The target is methionyl-tRNA formyltransferase.

Target sequence: MKDLRIVFMGTPDFAVTILKHLVDHNYNIVGVITAADKPAGRGRKLNESAVKKYALSENLKVLQPTNLKDESFLNELNSLEVDLQIVVAFRMLPKSVWQLPKFGTFNLHASLLPEYRGAAPIHWAIINGESKTGVTTFFIDEKIDTGEIILQEEINITEDETVGTLHDKLMYLGADLVAKTVNAISEGDIKTKKQPDLEEKQAPKLFPENTRIDWSKSITEIYNQIRGLNPFPAAWTVINNNEEQLKTKLYKVRKVTEEHGFEFGKIISSKNELKVAVNKGFIIIDEIKIAGKKKLDSKSLLNGFVFSENAKML

Starting binder: MIYKSFTDFFEKNEEPIDKLEEAFDKDPELYKKFLKAYKKSDYSFYDYFFDFFYFFLNFYDLYVKK

Predicted complex (target, then binder):
């Protein structure tokens, strides 16, 4: 089990949490592959990857290939006599890399595959109003996120969950699942499941076009979009106030069901409350960032910013 | 370095993201360059919004921070 010779591949802090879990539990990490260093003097501590910094602190062997097909890199990787490879938040691997170890290469995905294949599974599970999600380990093959499933673990999505809070929960759940997956492979006690080709739930990349709030949607859809993008990239809108158009991000909101006759998007403010009329209710804004200003709670914003009677979200 | 939560990580890196977005508003060609790079990035094929967030930070470092 813990004597399998493992190479771990990853770059960001999410991957460090997974790698640290394995190291703390005495798995045999014979090498760590991570992104090449970036030039000094650009962006703070991003010169070396989070995974590299952690791996060096634990005296682990680090490889930093820029070309994964480079013969020198492949020879060095092969010399480690790798039994199993684990990929978390790295790059697309060529076949010459992922087929190398005799027990294969597996990845961790932050959804219950085959649901939410793609770039943003954590965001879209919340945006689409799912009540649960999870993590999946699967063997890498030639297509992204389609390899055979090894293990899954589910978790509930709470009503007020954000993508930030869910990410943190899934990070730790994923660390446990990776360890369980290594154990299952080591014991020869795995029954993989082939993924079906048909899947309706998508997790595409996030762009400004698909993170803008459409105030004509249902109160539940708007609420889920805002919390599913909090804190990053954040759902955005444009406030029209006294003929000035202000790009604005919304972070924390509540919803209230209430019949009304207001135009959708109408901003209604009082001394202590900022809300937006939507179909059959209101979105109550608790945290907001107008471009050029600090992110503020609504009470603090209302002390220094005056909404006109005709203010509205566009 | 190991971050305890995404909120901690985001707060430490929020200003670069704000400055990048302000630069996009002032320079549509920079935004087009960002979209072209983002659409083609191998990083964006992995399912982690830390990778998505790192892509923004790296782009800020290369083209905005001077």
């Amino acid at each position: 089990m813990k004597d399998l010779r493992i190479v771990f591949m990853g770059t960001p802090d999410f991957a460090v949490t997974i790698l640290k879990h394995l190291v703390d539990h005495n798995y045999n990490i014979v090498g760590v592959i991570t992104a090449a260093d970036k030039p000094a003097g650009r962006g703070r501590k991003l010169n070396e990857s989070a995974v590299k910094k952690y791996a060096l602190s634990e005296n682990l062997k680090v490889l930093q290939p820029t070309n994964l097909k480079d013969e020198s890199f492949l020879n060095e990787l092969n010399s480690l006599e790798v039994d199993l490879q684990i990929v978390v938040a790295f790059r697309m691997l060529p076949k010459s890399v992922w087929q190398l170890p005799k027990f294969g290469t597996f990845n961790l995905h932050a959804s219950l595959l085959p649901e939410y294949r793609g770039a943003a599974p954590i965001h879209w599970a919340i945006i689409n109003g799912e009540s649960k999600t999870g993590v999946t380990t699967f063997f890498i093959d030639e297509k992204i996120d389609t390899g055979e499933i090894i293990l899954q673990e589910e978790i509930n999505i709470t009503e007020d969950e954000t993508v930030g809070t869910l990410h943190d929960k899934l990070m730790y759940l994923g660390a446990d699942l990776v360890a369980k997956t290594v154990n299952a492979i080591s014991e020869g006690d795995i029954k993989t499941k082939k993924q079906p080709d048909l899947e309706e739930k998508q997790a595409p990349k996030l762009f400004p076009e698909n993170t803008r709030i459409d105030w004509s949607k249902s109160i539940t859809e708007i609420y889920n979009q805002i919390r599913g993008l909090n804190p990053f990239p954040a759902a955005w809108t444009v406030i029209n106030n006294n003929e000035e158009q202000l790009k604005t991000k919304l972070y924390k909101v509540r919803k209230v069901t209430e019949e009304h006759g207001f135009e959708f998007g109408k901003i209604i403010s009082s001394k202590n409350e900022l809300k937006v009329a939507v179909n059959k209710g209101f979105i109550i804004i608790d945290e907001i960032k107008i471009a050029g200003k600090k992110k503020l709670d609504s009470k603090s914003l209302l002390n220094g910013f005056v909404f006109s009677e005709n203010a509205k979200m566009l | 370095m190991i971050y305890k939560s995404f909120t901690d990580f985001f707060e430490k890196n929020e200003e670069p993201i704000d400055k990048l977005e302000e630069a996009f508003d002032k320079d549509p060609e920079l935004y087009k360059k960002f979209l072209k790079a983002y659409k083609k990035s191998d990083y964006s094929f992995y399912d982690y919004f830390f990778d998505f967030f790192y892509f923004f930070l790296n782009f800020y470092d290369l083209y905005v921070k001077k």

All structures and effects on binding described here are computed predictions, not measurements.

## Candidate 1

Problem: In the starting binder, I2 touches target V16, Y3 grazes target D13, and S44 and L57 have no steady partner. What does I2L/Y3F/S44T/L57W do?

Solution: It is predicted to weaken binding, so the start remains the running best. L2 loses its contact, the binder shifts, and its F50 and F53 leave target H167 and F232 respectively. Lost aromatic packing may explain the result.

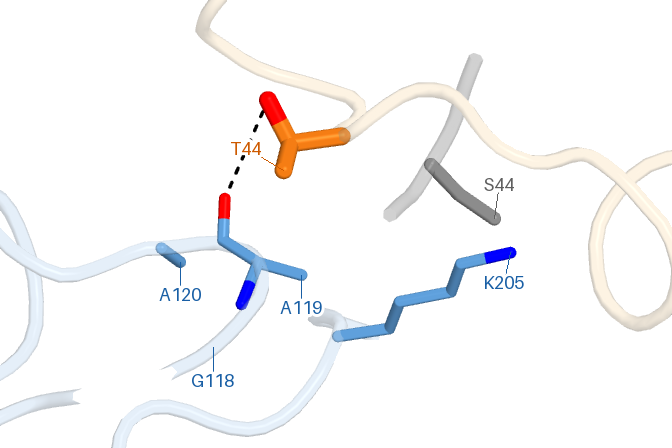
S44T near target A119 and K205, with the old side chain gray, the new one orange and target residues blue. Throughout, dashed lines are the polar contacts of just the one model drawn; some don't hold up in repeat predictions, and the text doesn't count them.

## Candidate 2

Problem: Binder loop residue Y48 lies against target F14, V88 and A89 and hydrogen-bonds to N107 and L108. F52, in helix 3, touches target L206, F232 and P233. How does Y48G/F52G fare?

Solution: Predicted binding strengthens, making this the running best. The glycines make little contact, but binder D47 now hydrogen-bonds to target N107, and binder F49 reaches target L108. Removing two rings probably gives the loop room and flexibility to seat F49.

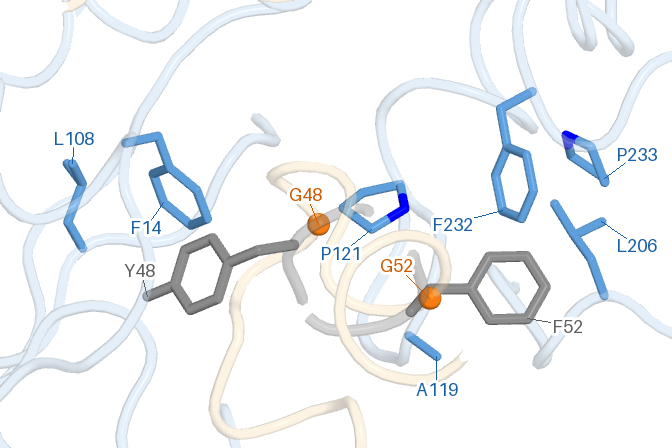
Y48G/F52G beside target F14, L108, L206 and F232.

## Candidate 3

Problem: Binder E21 forms a salt bridge with target K249. F49 fills a largely hydrophobic pocket including target F14, L108, I122 and L170; F50 touches target H123, V163, G164 and H167; L62 grazes target P39. What follows from E21R/F49L/F50Y/L62I?

Solution: The edits are predicted to weaken binding and are dropped. The binder shifts, with L49 moving toward target H123 and F232 and Y50 toward target P12 and D13. R21 puts a positive charge beside target K249. Both the vacated pocket and charge repulsion are plausible causes.

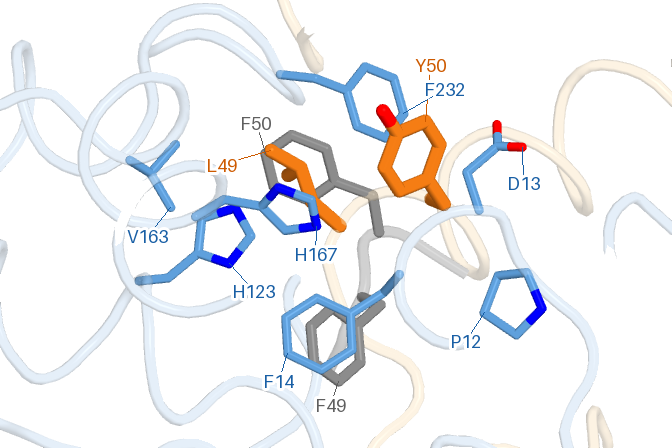
F49L/F50Y near target F14, H123 and H167, with the old binder overlaid on the new pose.

## Candidate 4

Problem: In helix 1, binder E14 and E21 pair with target K295 and K249. At the tail, K65 touches target G41 and K66 grazes target R42. What is the effect of E14D/E21D/K65Y/K66Q?

Solution: Weaker binding is predicted, and the running best stands. D21 keeps its salt bridge and the tail contacts persist, but D14 loses its partner, probably because aspartate is too short.

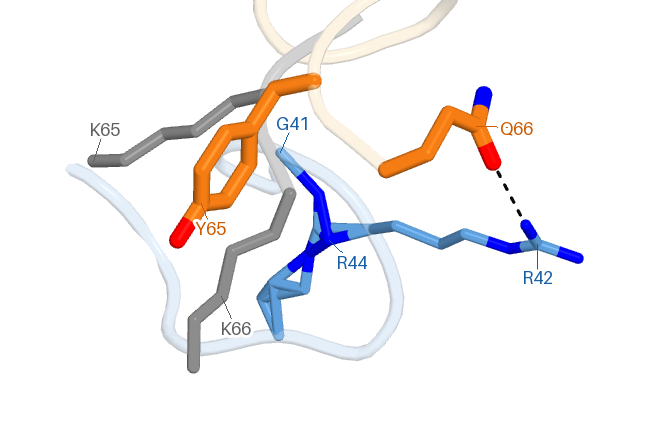
K65Y/K66Q beside target G41, R42 and R44.

## Candidate 5

Problem: Binder I17 rests on target F232, E21 pairs with target K249, and loop residue S41 hydrogen-bonds to target K205 through both backbone and side chain. How does I17R/E21D/S41Q compare?

Solution: This set is predicted to weaken binding and is discarded. R17 hydrogen-bonds to the backbone of target P233 but sits near the like-charged K249, and Q41 keeps only the backbone bond. The binder shifts, taking its F49 off target F14. Repulsion and poorer pocket contact may both contribute.

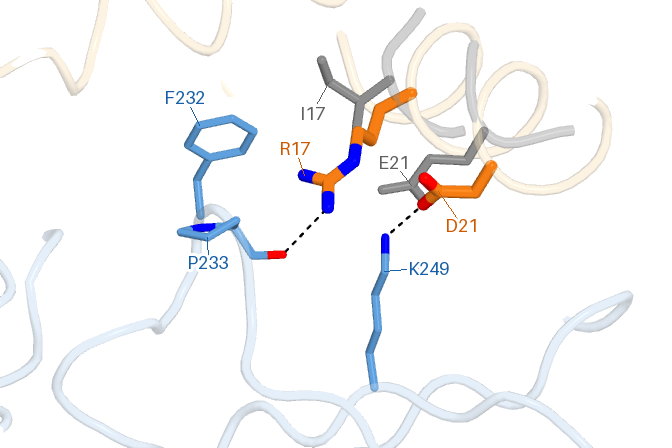
I17R/E21D near target F232, P233 and K249.

## Candidate 6

Problem: Binder F50 lies against target H123, V163, G164 and H167. N58, in helix 3, grazes target K38, while K65 and K66 sit by target G41 and R42. What does F50N/N58D/K65A/K66E do?

Solution: It is predicted to strengthen binding and becomes the running best. N50 only brushes target H167, while D58 forms a salt bridge with target K38. The tail makes little contact, but its more negative charge probably suits this basic stretch of the target. No edit can be credited alone.

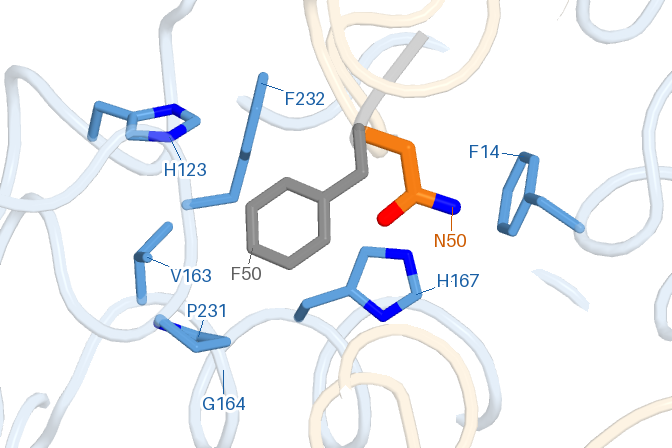
F50N near target H123, V163 and H167.

## Candidate 7

Problem: Binder P16, in helix 1, has no steady partner. D47 touches target A89 and hydrogen-bonds to the backbones of A89 and A110. F56 rests on target F232. What comes of P16A/D47G/F56Y?

Solution: Binding is predicted to strengthen, and all three edits join the running best. G47 keeps the A110 bond, Y56 stays on F232, and binder F45 and Y3 gain backbone hydrogen bonds with target A89 and T17 respectively. Glycine may let the loop settle, and alanine may steady the helix.

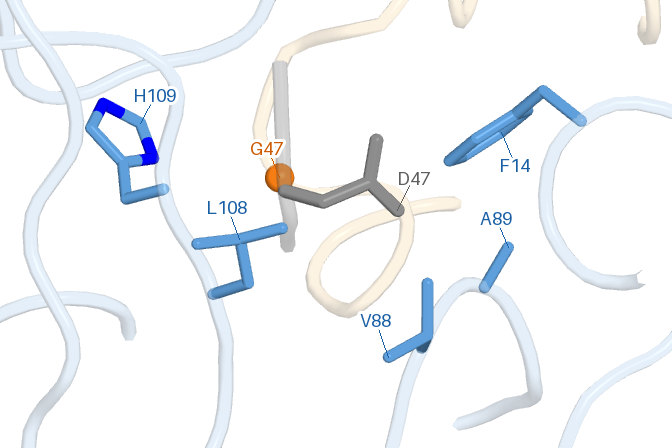
D47G beside target V88, A89 and H109.

## Candidate 8

Problem: Binder T7 grazes target G164, E21 pairs with target K249, and loop residue S44 touches target I144. How does T7N/E21D/S44G fare?

Solution: Predicted binding is essentially unchanged, so the running best stays. N7 reaches target P231, D21 keeps the salt bridge, and binder F45 takes over contact with I144 while losing its bond to target A89. Gains and losses may cancel.

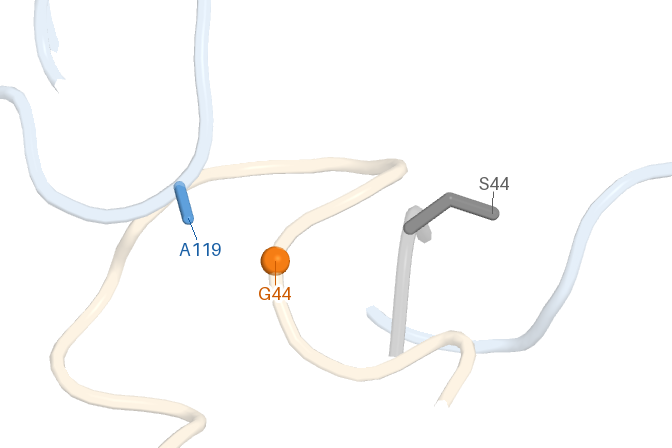
S44G near target A119, with the old binder overlaid on the new pose.

## Candidate 9

Problem: Binder K4 hydrogen-bonds through its backbone to target Y172. F45 contacts target V87, R91, M92, N107 and I140, and its backbone bonds to A89 and N107. What does K4D/F45A do?

Solution: Little change in binding is predicted, and neither edit is kept. D4 retains its bond, while A45 still bonds to target A89 and touches F90 and R91. Despite its broad contacts, the F45 ring seems dispensable.

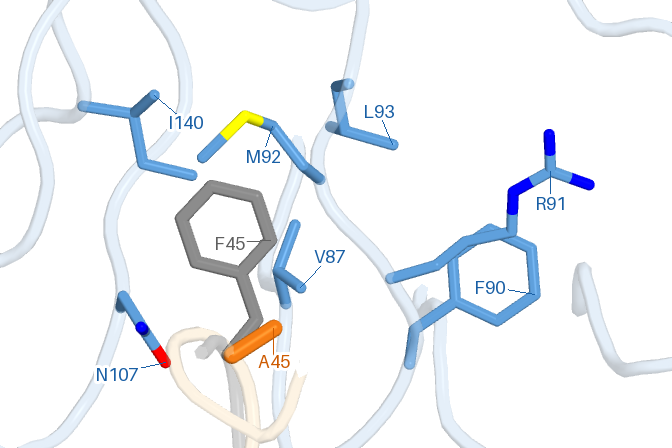
F45A among target V87, R91, M92 and I140.

## Candidate 10

Problem: Binder F6, in helix 1, touches target H167, P231 and F232 and bonds through its backbone to D168. S44 touches target I144, Y46 meets target P12, A89 and F90, and F53 rests on target F232. What follows from F6P/S44F/Y46A/F53W?

Solution: The set is predicted to weaken binding greatly and is dropped. F44 and W53 keep their partners, A46 keeps only A89, and binder Y3 leaves target F14 and H167. P6 loses P231, F232 and the D168 bond. Proline, lacking both an aromatic ring and a backbone NH, is a likely culprit, though untested alone.

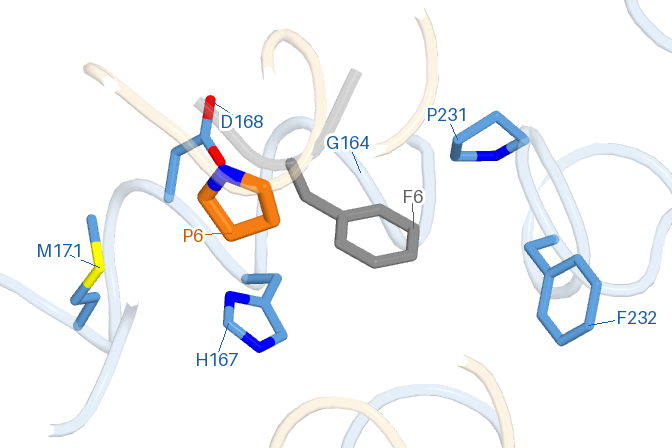
F6P near target H167, D168, P231 and F232.

## Candidate 11

Problem: Binder Y3 lies against target D13, F14, H167 and M171, with a backbone bond to T17. E66 grazes target G41, R42 and R44. How does Y3R/E66W compare?

Solution: Predicted binding holds about steady, and the running best is retained. W66 remains peripheral, and R3 merely brushes target Y172. The contacts do not explain why losing the tyrosine costs so little.

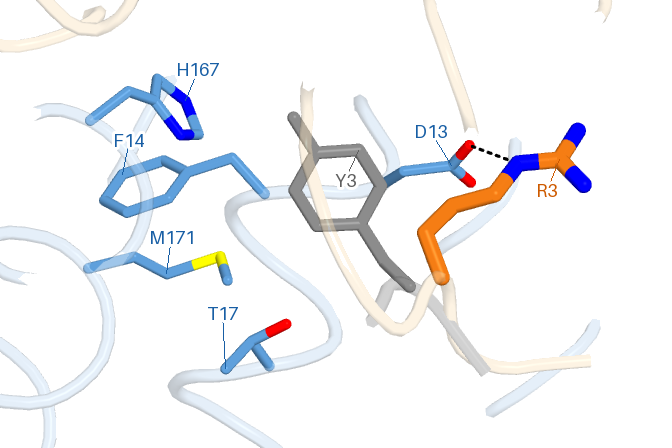
Y3R near target D13, F14 and M171.

## Candidate 12

Problem: In helix 2, binder L35 grazes target F207, while K39 touches it and bonds through its backbone to target K205. Y46 meets target P12, A89 and F90, and D58 pairs with target K38. What does L35S/K39R/Y46L/D58E do?

Solution: It leaves predicted binding much the same and is not kept. R39 and E58 preserve both charges and partners, which probably explains their tolerance. L46 touches only A89, suggesting a ring is optional there.

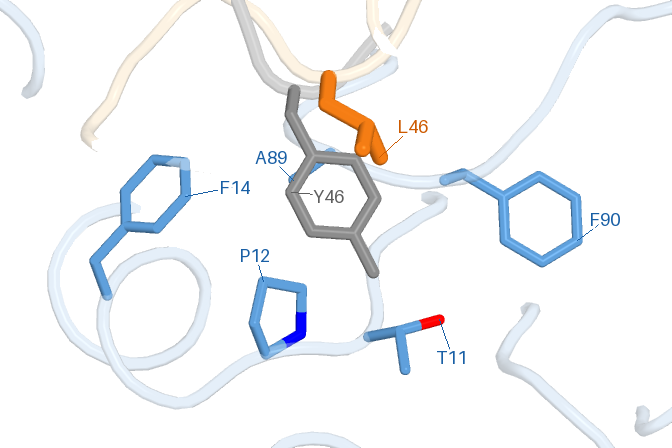
Y46L beside target P12, A89 and F90.

## Candidate 13

Problem: Binder I17 rests on target F232, K39 engages target K205 and F207, and S44 touches target I144. What is the effect of I17V/K39A/S44G?

Solution: No clear change in binding is predicted, so the running best stands. All three side-chain contacts disappear, but A39 keeps the backbone bond to K205, and binder Y46 replaces F45 in bonding to target A89. The loop seems able to compensate.

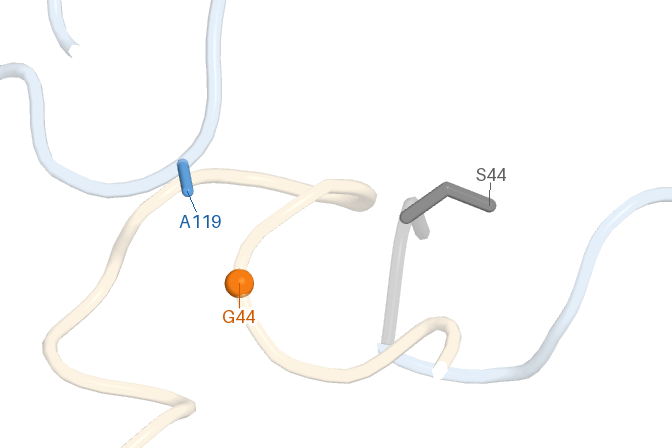
S44G near target A119, with the old binder overlaid on the new pose.

## Candidate 14

Problem: Binder F49 sits among target F14, L108, A110, I122, H167, L170 and M171. Y31 grazes target P208, K39 engages target K205 and F207, and E66 skims target G41, R42 and R44. How does Y31H/K39V/F49A/E66L fare?

Solution: These edits are predicted to weaken binding and are discarded. V39 keeps its partners, H31 and L66 lose faint contacts, and A49 only skims target I122, H123 and H167. The emptied pocket is the likeliest cause, consistent with the candidate carrying F49L.

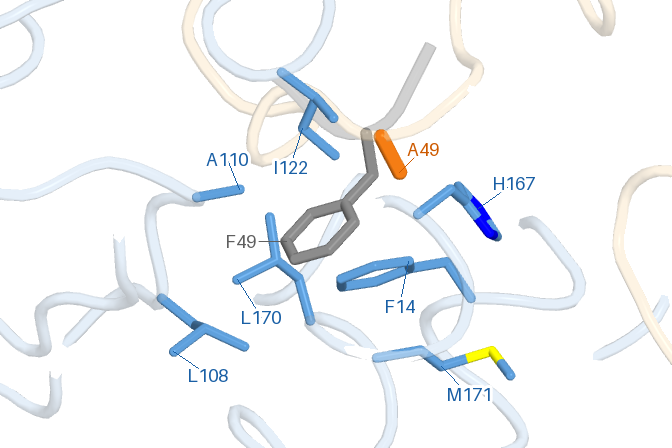
F49A among target F14, L108, I122 and L170.

## Candidate 15

Problem: Binder T7 grazes target G164, loop residue Y43 has no steady partner, and S44 touches target I144. What comes of T7N/Y43A/S44G?

Solution: Predicted binding hardly moves, and the edits are left behind. N7 makes only faint contacts, A43 and G44 make no steady ones, and binder F45 again picks up target I144. These side chains probably contribute little.

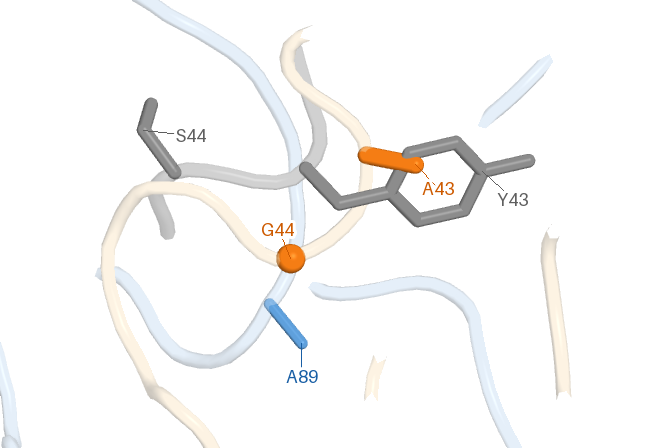
S44G/Y43A near target A89, with the old binder overlaid on the new pose.

## Candidate 16

Problem: Binder F6 touches target H167, P231 and F232 and bonds to D168. Y38, in helix 2, contacts target K205 and F207 and hydrogen-bonds to K205 and L206. What does F6Y/Y38F do?

Solution: Binding is predicted to stay similar, so the running best remains. Y6 trades F232 for target G164 and keeps the D168 bond, while F38 loses only the L206 bond. Either aromatic ring appears to serve at both positions.

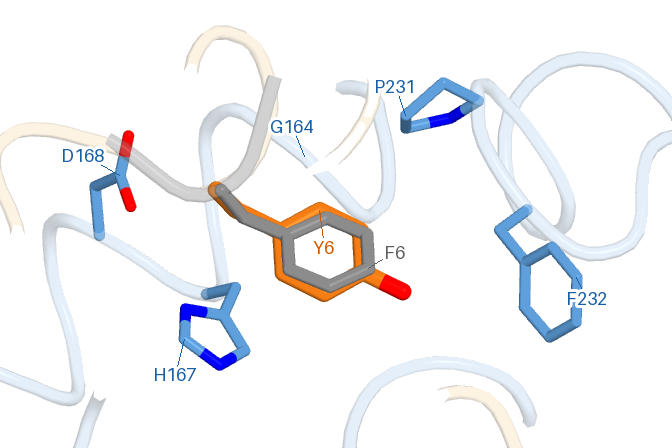
F6Y near target G164, H167, P231 and F232.

## Candidate 17

Problem: Binder M1 has no steady partner, and Y3 contacts target D13, F14, T17, H167 and M171. F10, in helix 1, rests on target P231 and F232, and E66 skims target G41, R42 and R44. What follows from M1T/Y3E/F10M/E66Q?

Solution: Much weaker binding is predicted, and the set is dropped. M10 keeps its partners, but E3 lands beside the like-charged target D168, the binder shifts, and its K4 and F45 lose backbone bonds. Since arginine is tolerated at position 3, repulsion is a likelier cause than the missing ring, though the other edits may contribute.

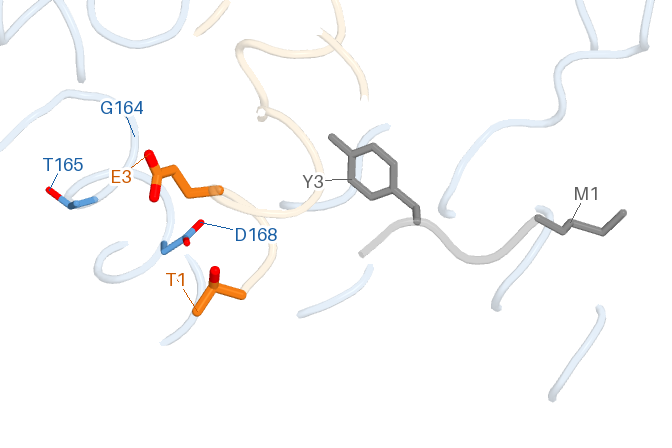
Y3E/M1T near target G164, T165 and D168, with the old binder overlaid on the new pose.

## What the predictions favor

The overall best is candidate 7, which carries P16A/D47G/Y48G/F50N/F52G/F56Y/N58D/K65A/K66E and is predicted to bind far more strongly than the start.

Final binder: MIYKSFTDFFEKNEEAIDKLEEAFDKDPELYKKFLKAYKKSDYSFYGGFNDGFYFYLDFYDLYVAE

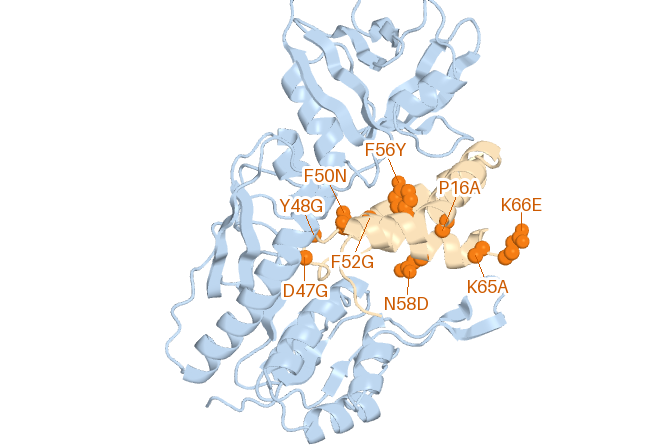
The final complex, with the target pale blue, the binder pale orange and side chains that differ from the start as orange spheres.

The predictions favor phenylalanine at binder position 49, filling the pocket around target F14, L108, I122 and L170, with small residues nearby: glycine at 47, 48 and 52, and asparagine at 50. Aromatic rings at binder 6, 10, 53 and 56 cover the patch around target P231 and F232, and another at 38 meets target K205 and F207. Acidic residues at binder 14, 18, 21 and 58 suit target K295, K289, K249 and K38 respectively, with glutamate's reach apparently useful at 14.

Binder positions 39 and 43 to 46 tolerate smaller side chains. The features to avoid, each seen only alongside other edits, are a smaller residue at binder 49, proline at 6, an acid at 3 near target D168, and arginine at 17 or 21 beside target K249.